Researcher: A binder at this site has to cover hydrophobic side chains on two helices while satisfying the acidic groups beside them, which are costly to take out of water. The target is the sulfur carrier subunit of molybdopterin synthase, from the Terrabacteria group, and the binder is a nanobody.

Target sequence: MVTLRLFASVREIAGQNQIDFHAQTVGEVIQLAVEKFGTDFASILPVCRIWVNGNPAHEDDEVFDGDEVAILPPVSGGA

Starting nanobody: QVQLQESGGGLVQAGGSLRLSCAASGNTSILVNMGWYRQAPGKEREFVAAISRGGNTLYADSVKGRFTISRDNAKNTVYLQMNSLKPEDTAVYYCASLLSGYWGQGTQVTVSS

Here is the predicted structure of the unmutated complex.
């Protein structure tokens, strides 16, 4: 199981601070999260950053049991 | 590095149809979850539709039943088929990765009554 951690406005939209998924890649975690949390979540996702175990990550990166994926919204509005 | 280029926008009568394309180039292996967003004058950008590499889709309520998102992974292209268009669909439409912040420059869709 992979844990997705949700912060700030992402947490507020999702209604929870974490969720576990069975997934093999970052992209699969995001796919499952979009299906679970719906259109409000999908609306903010493109301005977020993604980390795996505290390191920047890409959607095609593999994930393994016990990994933590974090979705991090921007800390301030705009540039 | 990824570049996204939208095409297919234009002027159409209400009730008409348009098909938007989003061609991706560069390191496209990172483009797993793709989507369409739109922004009308004076309004915030809104989500329209998303599609995963595996073909799973999500639609905003305002477009369900009228718009269809699809993709051709061999061509690295995402499509938005827009049917039964309404004046309220008038906006600049953007192709984007759902993650990582890659955006196209947008294509104007104008629906006249």

Modeller: All structures here are computed, and every effect on binding is judged from a prediction model's assessment of the interface, not measured. Numbering runs sequentially along each chain, not by an antibody scheme.

Researcher: What do L58Q and L99W do together? Binder L58, in CDR2, rests on target V34, G38 and T39, and L99, in CDR3, meets target I30, I50 and E59.

Modeller: This design is expected to be a much weaker binder than the start, and it has no reliable placement. Glutamine may suit a nonpolar patch poorly, or tryptophan may be too large; the two effects cannot be separated.

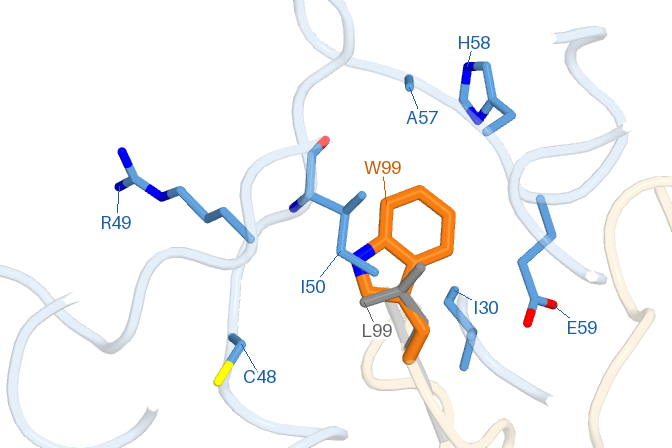
L99W is shown near target I30, I50 and E59, with the old side chain gray, the new one orange and target residues blue. In every panel, a dashed line is a polar contact in that particular model; a bond that most other predictions lack is treated as absent in the text.

Researcher: What about L31I in CDR1? The leucine only grazes target E59.

Modeller: It comes out behind the start in the prediction, and its binding mode is uncertain. So slight an original contact does not explain the loss.

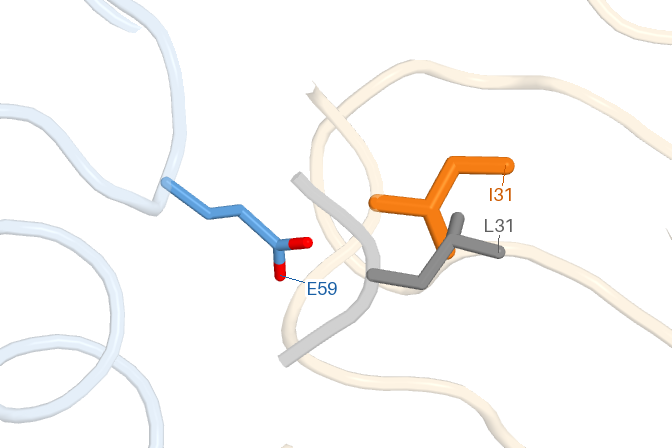
L31I is shown beside target E59.

Researcher: Suppose L58F, over target V34, G38 and T39, is paired with G101F in CDR3, where glycine brushes target P46.

Modeller: The pair is predicted to be deleterious. No dependable complex emerges, so crowding by either new ring is only a possible explanation.

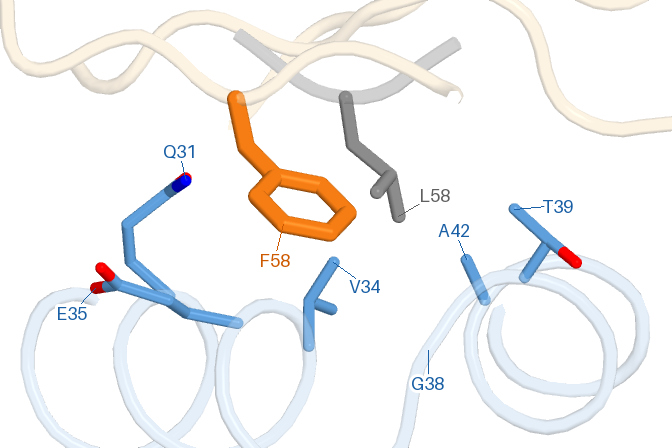
L58F is shown with target residues including V34, G38 and T39.

Researcher: How do N56I and S100G fare? In CDR2, N56 hydrogen-bonds to target E35, while S100 in CDR3 has no consistent partner.

Modeller: Together they are predicted to be neutral, so neither is kept. I56 lies against target Q31 and E35, G100 still lacks a steady contact, and binder V32 loses its backbone hydrogen bond to target E59. The new packing may roughly offset the lost bonds.

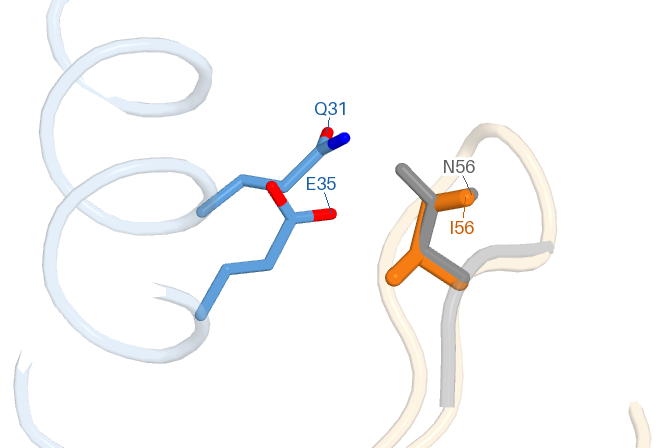
N56I is shown with target Q31 and E35.

Researcher: And N33R? This CDR1 asparagine hydrogen-bonds to the backbone of target G27, and to target E59 through both its side chain and its backbone.

Modeller: It comes out far behind the start in the prediction, with no trustworthy arrangement. Arginine could in principle pair with glutamate, but it is probably too long to reproduce asparagine's close-range bonds.

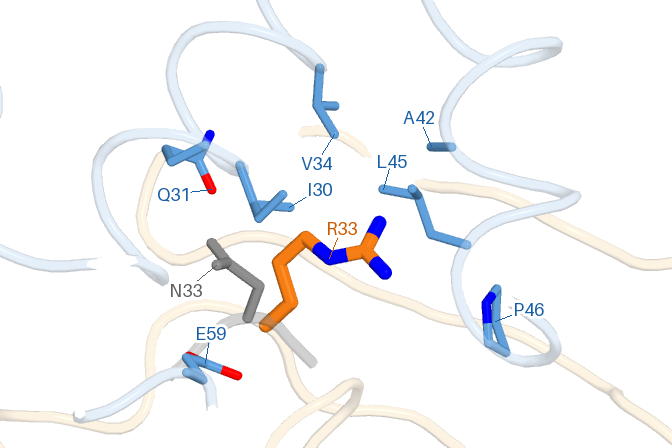
N33R is shown among target residues including I30, Q31 and E59.

Researcher: Next door is V32K. The valine leans on target E59 and hydrogen-bonds to it through the backbone.

Modeller: A much weaker binder is expected, and the nanobody cannot be placed with confidence. A long, charged side chain may disturb how this loop sits, despite the acids nearby.

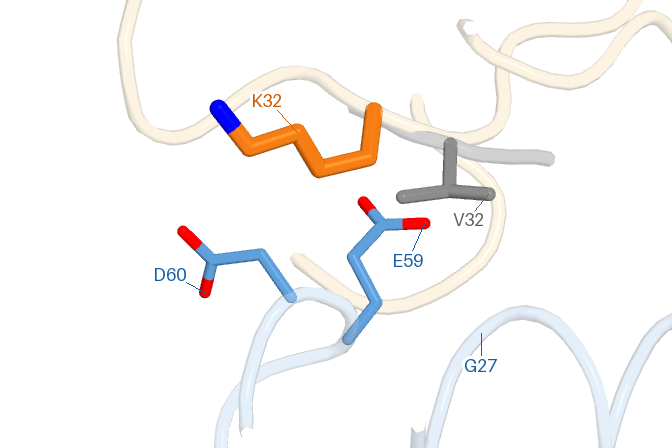
V32K is shown with target G27, E59 and D60.

Researcher: What happens with N56D and Y59R, both in CDR2? N56 bonds to target E35, and Y59 scarcely reaches target T39.

Modeller: The combination is predicted to be deleterious. Its contacts are uncertain, but aspartate would put a negative charge beside target E35, so repulsion is plausible. The arginine may also contribute.

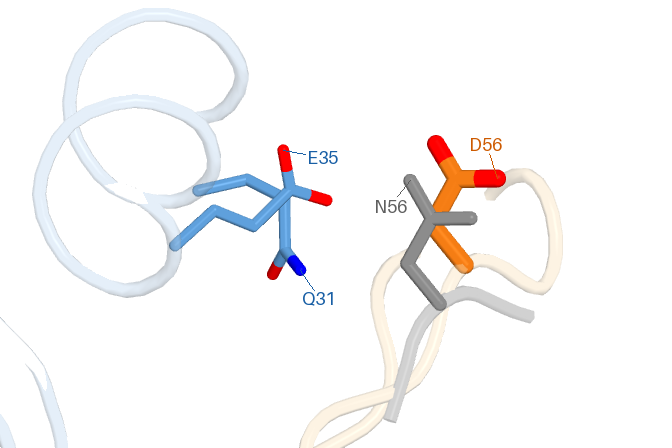
N56D is shown with target Q31 and E35.

Researcher: Consider N33M with L98V. N33 links target G27 and E59, and L98 in CDR3 touches target L45.

Modeller: That design falls far behind in the prediction and yields no convincing complex. Methionine cannot replace the amide's hydrogen bonds, which would fit the result for N33R, though the shorter side chain at binder position 98 may share the blame.

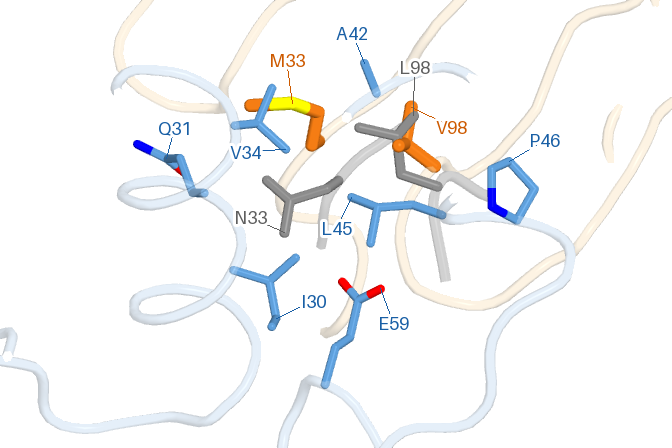
N33M and L98V are shown with target residues including I30, V34, L45 and E59.

Researcher: What does Y59L do alone, given the tyrosine's glancing contact with target T39?

Modeller: It is predicted to be neutral, leaving the start as the best design so far. Leucine likewise only skims target T39, and binder Y37 loses its packing against target A42. The ring at binder position 59 appears dispensable.

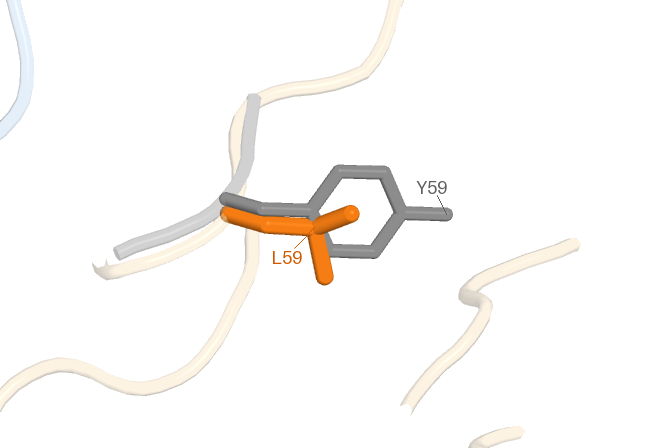
Y59L is shown with no target residue close enough to be drawn.

Researcher: How about L99S? The leucine sits against target I30, I50 and E59.

Modeller: This is expected to be a stronger binder, and it becomes the best design so far. Serine touches target L45 and I50 and hydrogen-bonds to target E59, while binder V32 and N33 lose their backbone bonds to that glutamate. A small hydroxyl side chain probably suits a spot where a carboxylate borders hydrophobic residues.

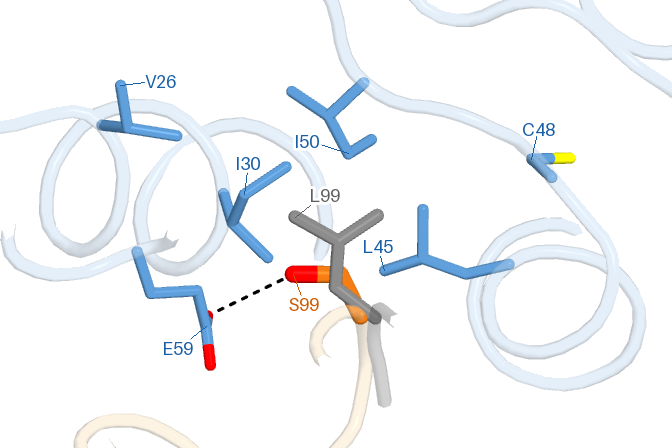
L99S is shown with target residues including I30, L45, I50 and E59.

Researcher: Keeping S99, what do I30R in CDR1 and S52T in CDR2 do? In this background, binder I30 contacts target D60, and binder S52 contacts target Q31.

Modeller: They come out far ahead in the prediction, and both are carried forward. R30 forms a salt bridge with target D60 and lies against target H58. T52 meets target Q31, V34 and E35, hydrogen-bonding to the last. Binder S29 gains a bond to target D60, and V32 regains its backbone bond to target E59, although V32 and L98 lose packing on target G27 and L45, respectively. Charge pairing and threonine's extra methyl group could both help, but neither mutation is isolated.

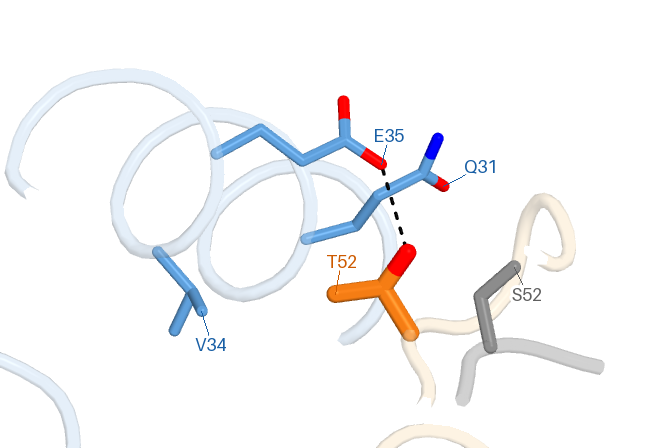
S52T is shown with target Q31, V34 and E35.

Researcher: From there, what about R30K and L98I? R30 engages target H58 and D60, and L98 now touches target V34.

Modeller: The pair is predicted to be strongly deleterious. K30 still touches target D60 but loses the salt bridge and the H58 contact, while I98 shifts to target L45. Lysine may lack the reach and flat bonding surface of arginine, although the branching of I98 could also matter.

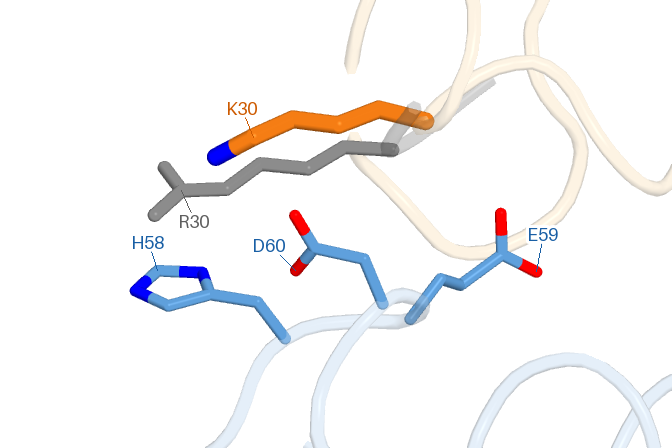
R30K is shown with target H58, E59 and D60.

Researcher: Take L58F with S99A. L58 covers target V34, G38 and T39, while S99 touches target I30, L45 and I50 and bonds to E59.

Modeller: This is expected to be a weaker binder than the best design so far. F58 contacts target V34 and E35, leaving G38 and T39. A99 touches target I30, I50 and E59 but has no hydroxyl. Binder S100 picks up a bond to target E59 as V32 loses its own. Either the shifted packing or the missing serine bond could be responsible.

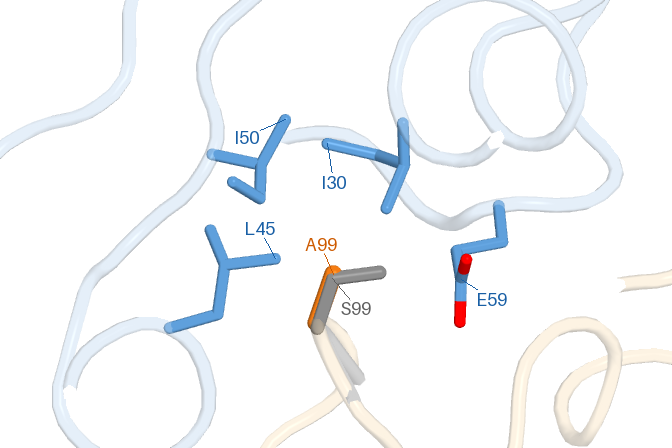
S99A is shown with target I30, L45, I50 and E59.

Researcher: And if those same two residues, with the same contacts, undergo L58R and S99K?

Modeller: The design comes out far behind in the prediction, without a credible docking arrangement. Both mutations bring long, charged side chains toward partly hydrophobic surfaces, where crowding and the cost of shedding water may outweigh any attraction to the target's acids.

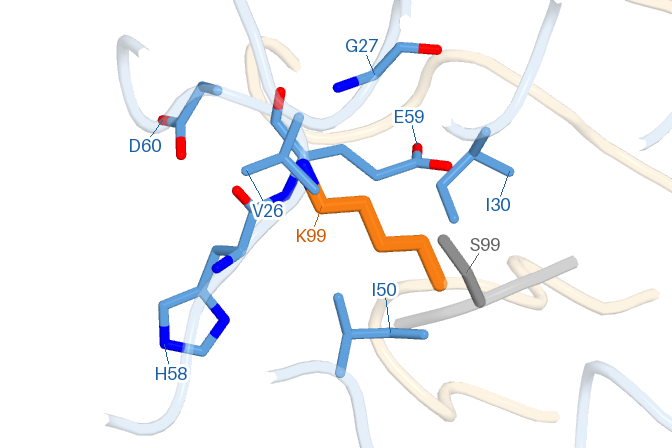
S99K is laid onto the earlier design's pose, near target residues including I30, I50 and E59.

Researcher: What follows from V32A and Y59N? V32 has both packing and a backbone bond to target E59, and binder Y59 just brushes target T39.

Modeller: They are predicted to be beneficial, and both join the best design so far. A32 keeps the backbone bond without the packing, and N59 remains marginal to target T39. A smaller residue at binder position 32 may ease the loop's fit, but the contacts show no clear gain and cannot apportion credit.

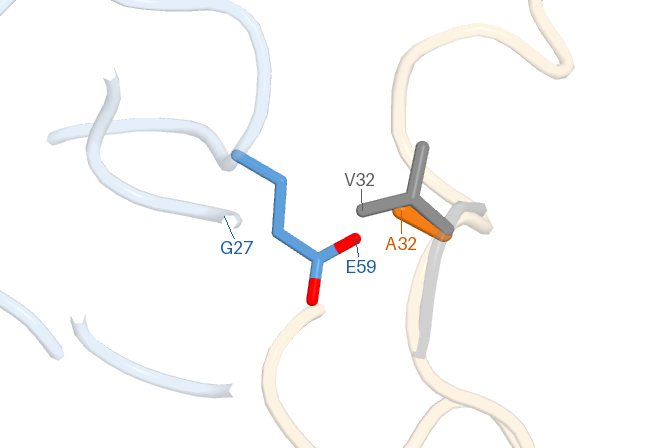
V32A is shown with target G27 and E59.

Researcher: On that background, how do G54A and L58F fare in CDR2? G54 hardly meets target Q31, and L58 still covers target V34, G38 and T39.

Modeller: The design comes out behind in the prediction. A54 now rests on target Q31 and F58 adds target E35 to leucine's contacts, but binder L98 loses target V34 and S99 loses target L45. Extra bulk in CDR2 may unseat CDR3 slightly.

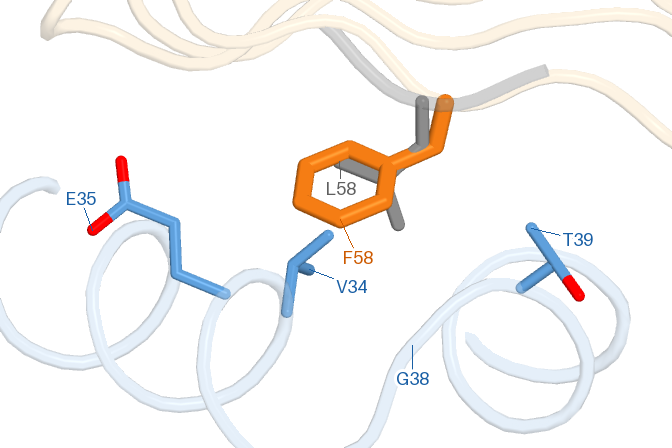
L58F is shown with target V34, E35, G38 and T39.

Researcher: Which design is best overall?

Modeller: The one carrying I30R, V32A, S52T, Y59N and L99S. It is expected to be a much stronger binder than the start, and its interface is predicted with confidence.

Final nanobody: QVQLQESGGGLVQAGGSLRLSCAASGNTSRLANMGWYRQAPGKEREFVAAITRGGNTLNADSVKGRFTISRDNAKNTVYLQMNSLKPEDTAVYYCASLSSGYWGQGTQVTVSS

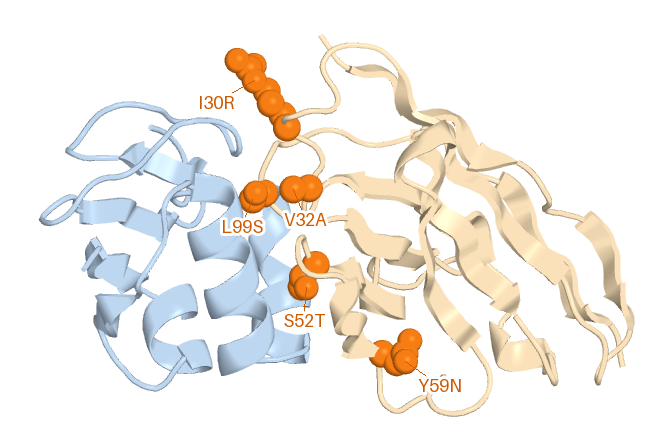
The whole final complex is shown with the target pale blue, the binder pale orange and the side chains that differ from the start as orange spheres.

Researcher: What does this target want from a binder?

Modeller: The predictions favor well-fitted polar partners for its acids. Binder S29 and R30 engage target D60, while N33, S99 and the backbone of A32 bond to target E59. Along the helix, binder T52 and N56 bond to target E35, and R53 pairs with target E28. Serine at 99 is the only gain shown in isolation; the others come in pairs.

For the less polar surface, the modelled interface uses binder L58 and L98 against target V34, with framework aromatics Y37, F47 and W103 spread over target T39, A42, S43 and P46. Those aromatics are never varied, so their importance is inferred from contacts. Binder position 59 tolerates leucine or asparagine.

The predictions favor keeping N33 and L31, small side chains at binder positions 32 and 99, and probably arginine over lysine at 30. They lean against an acid at 56 and against replacing L58, although those changes always come with another mutation. Positive charge alone is not favored by this acidic site: the side chain apparently has to fit the space and reach its partner as well.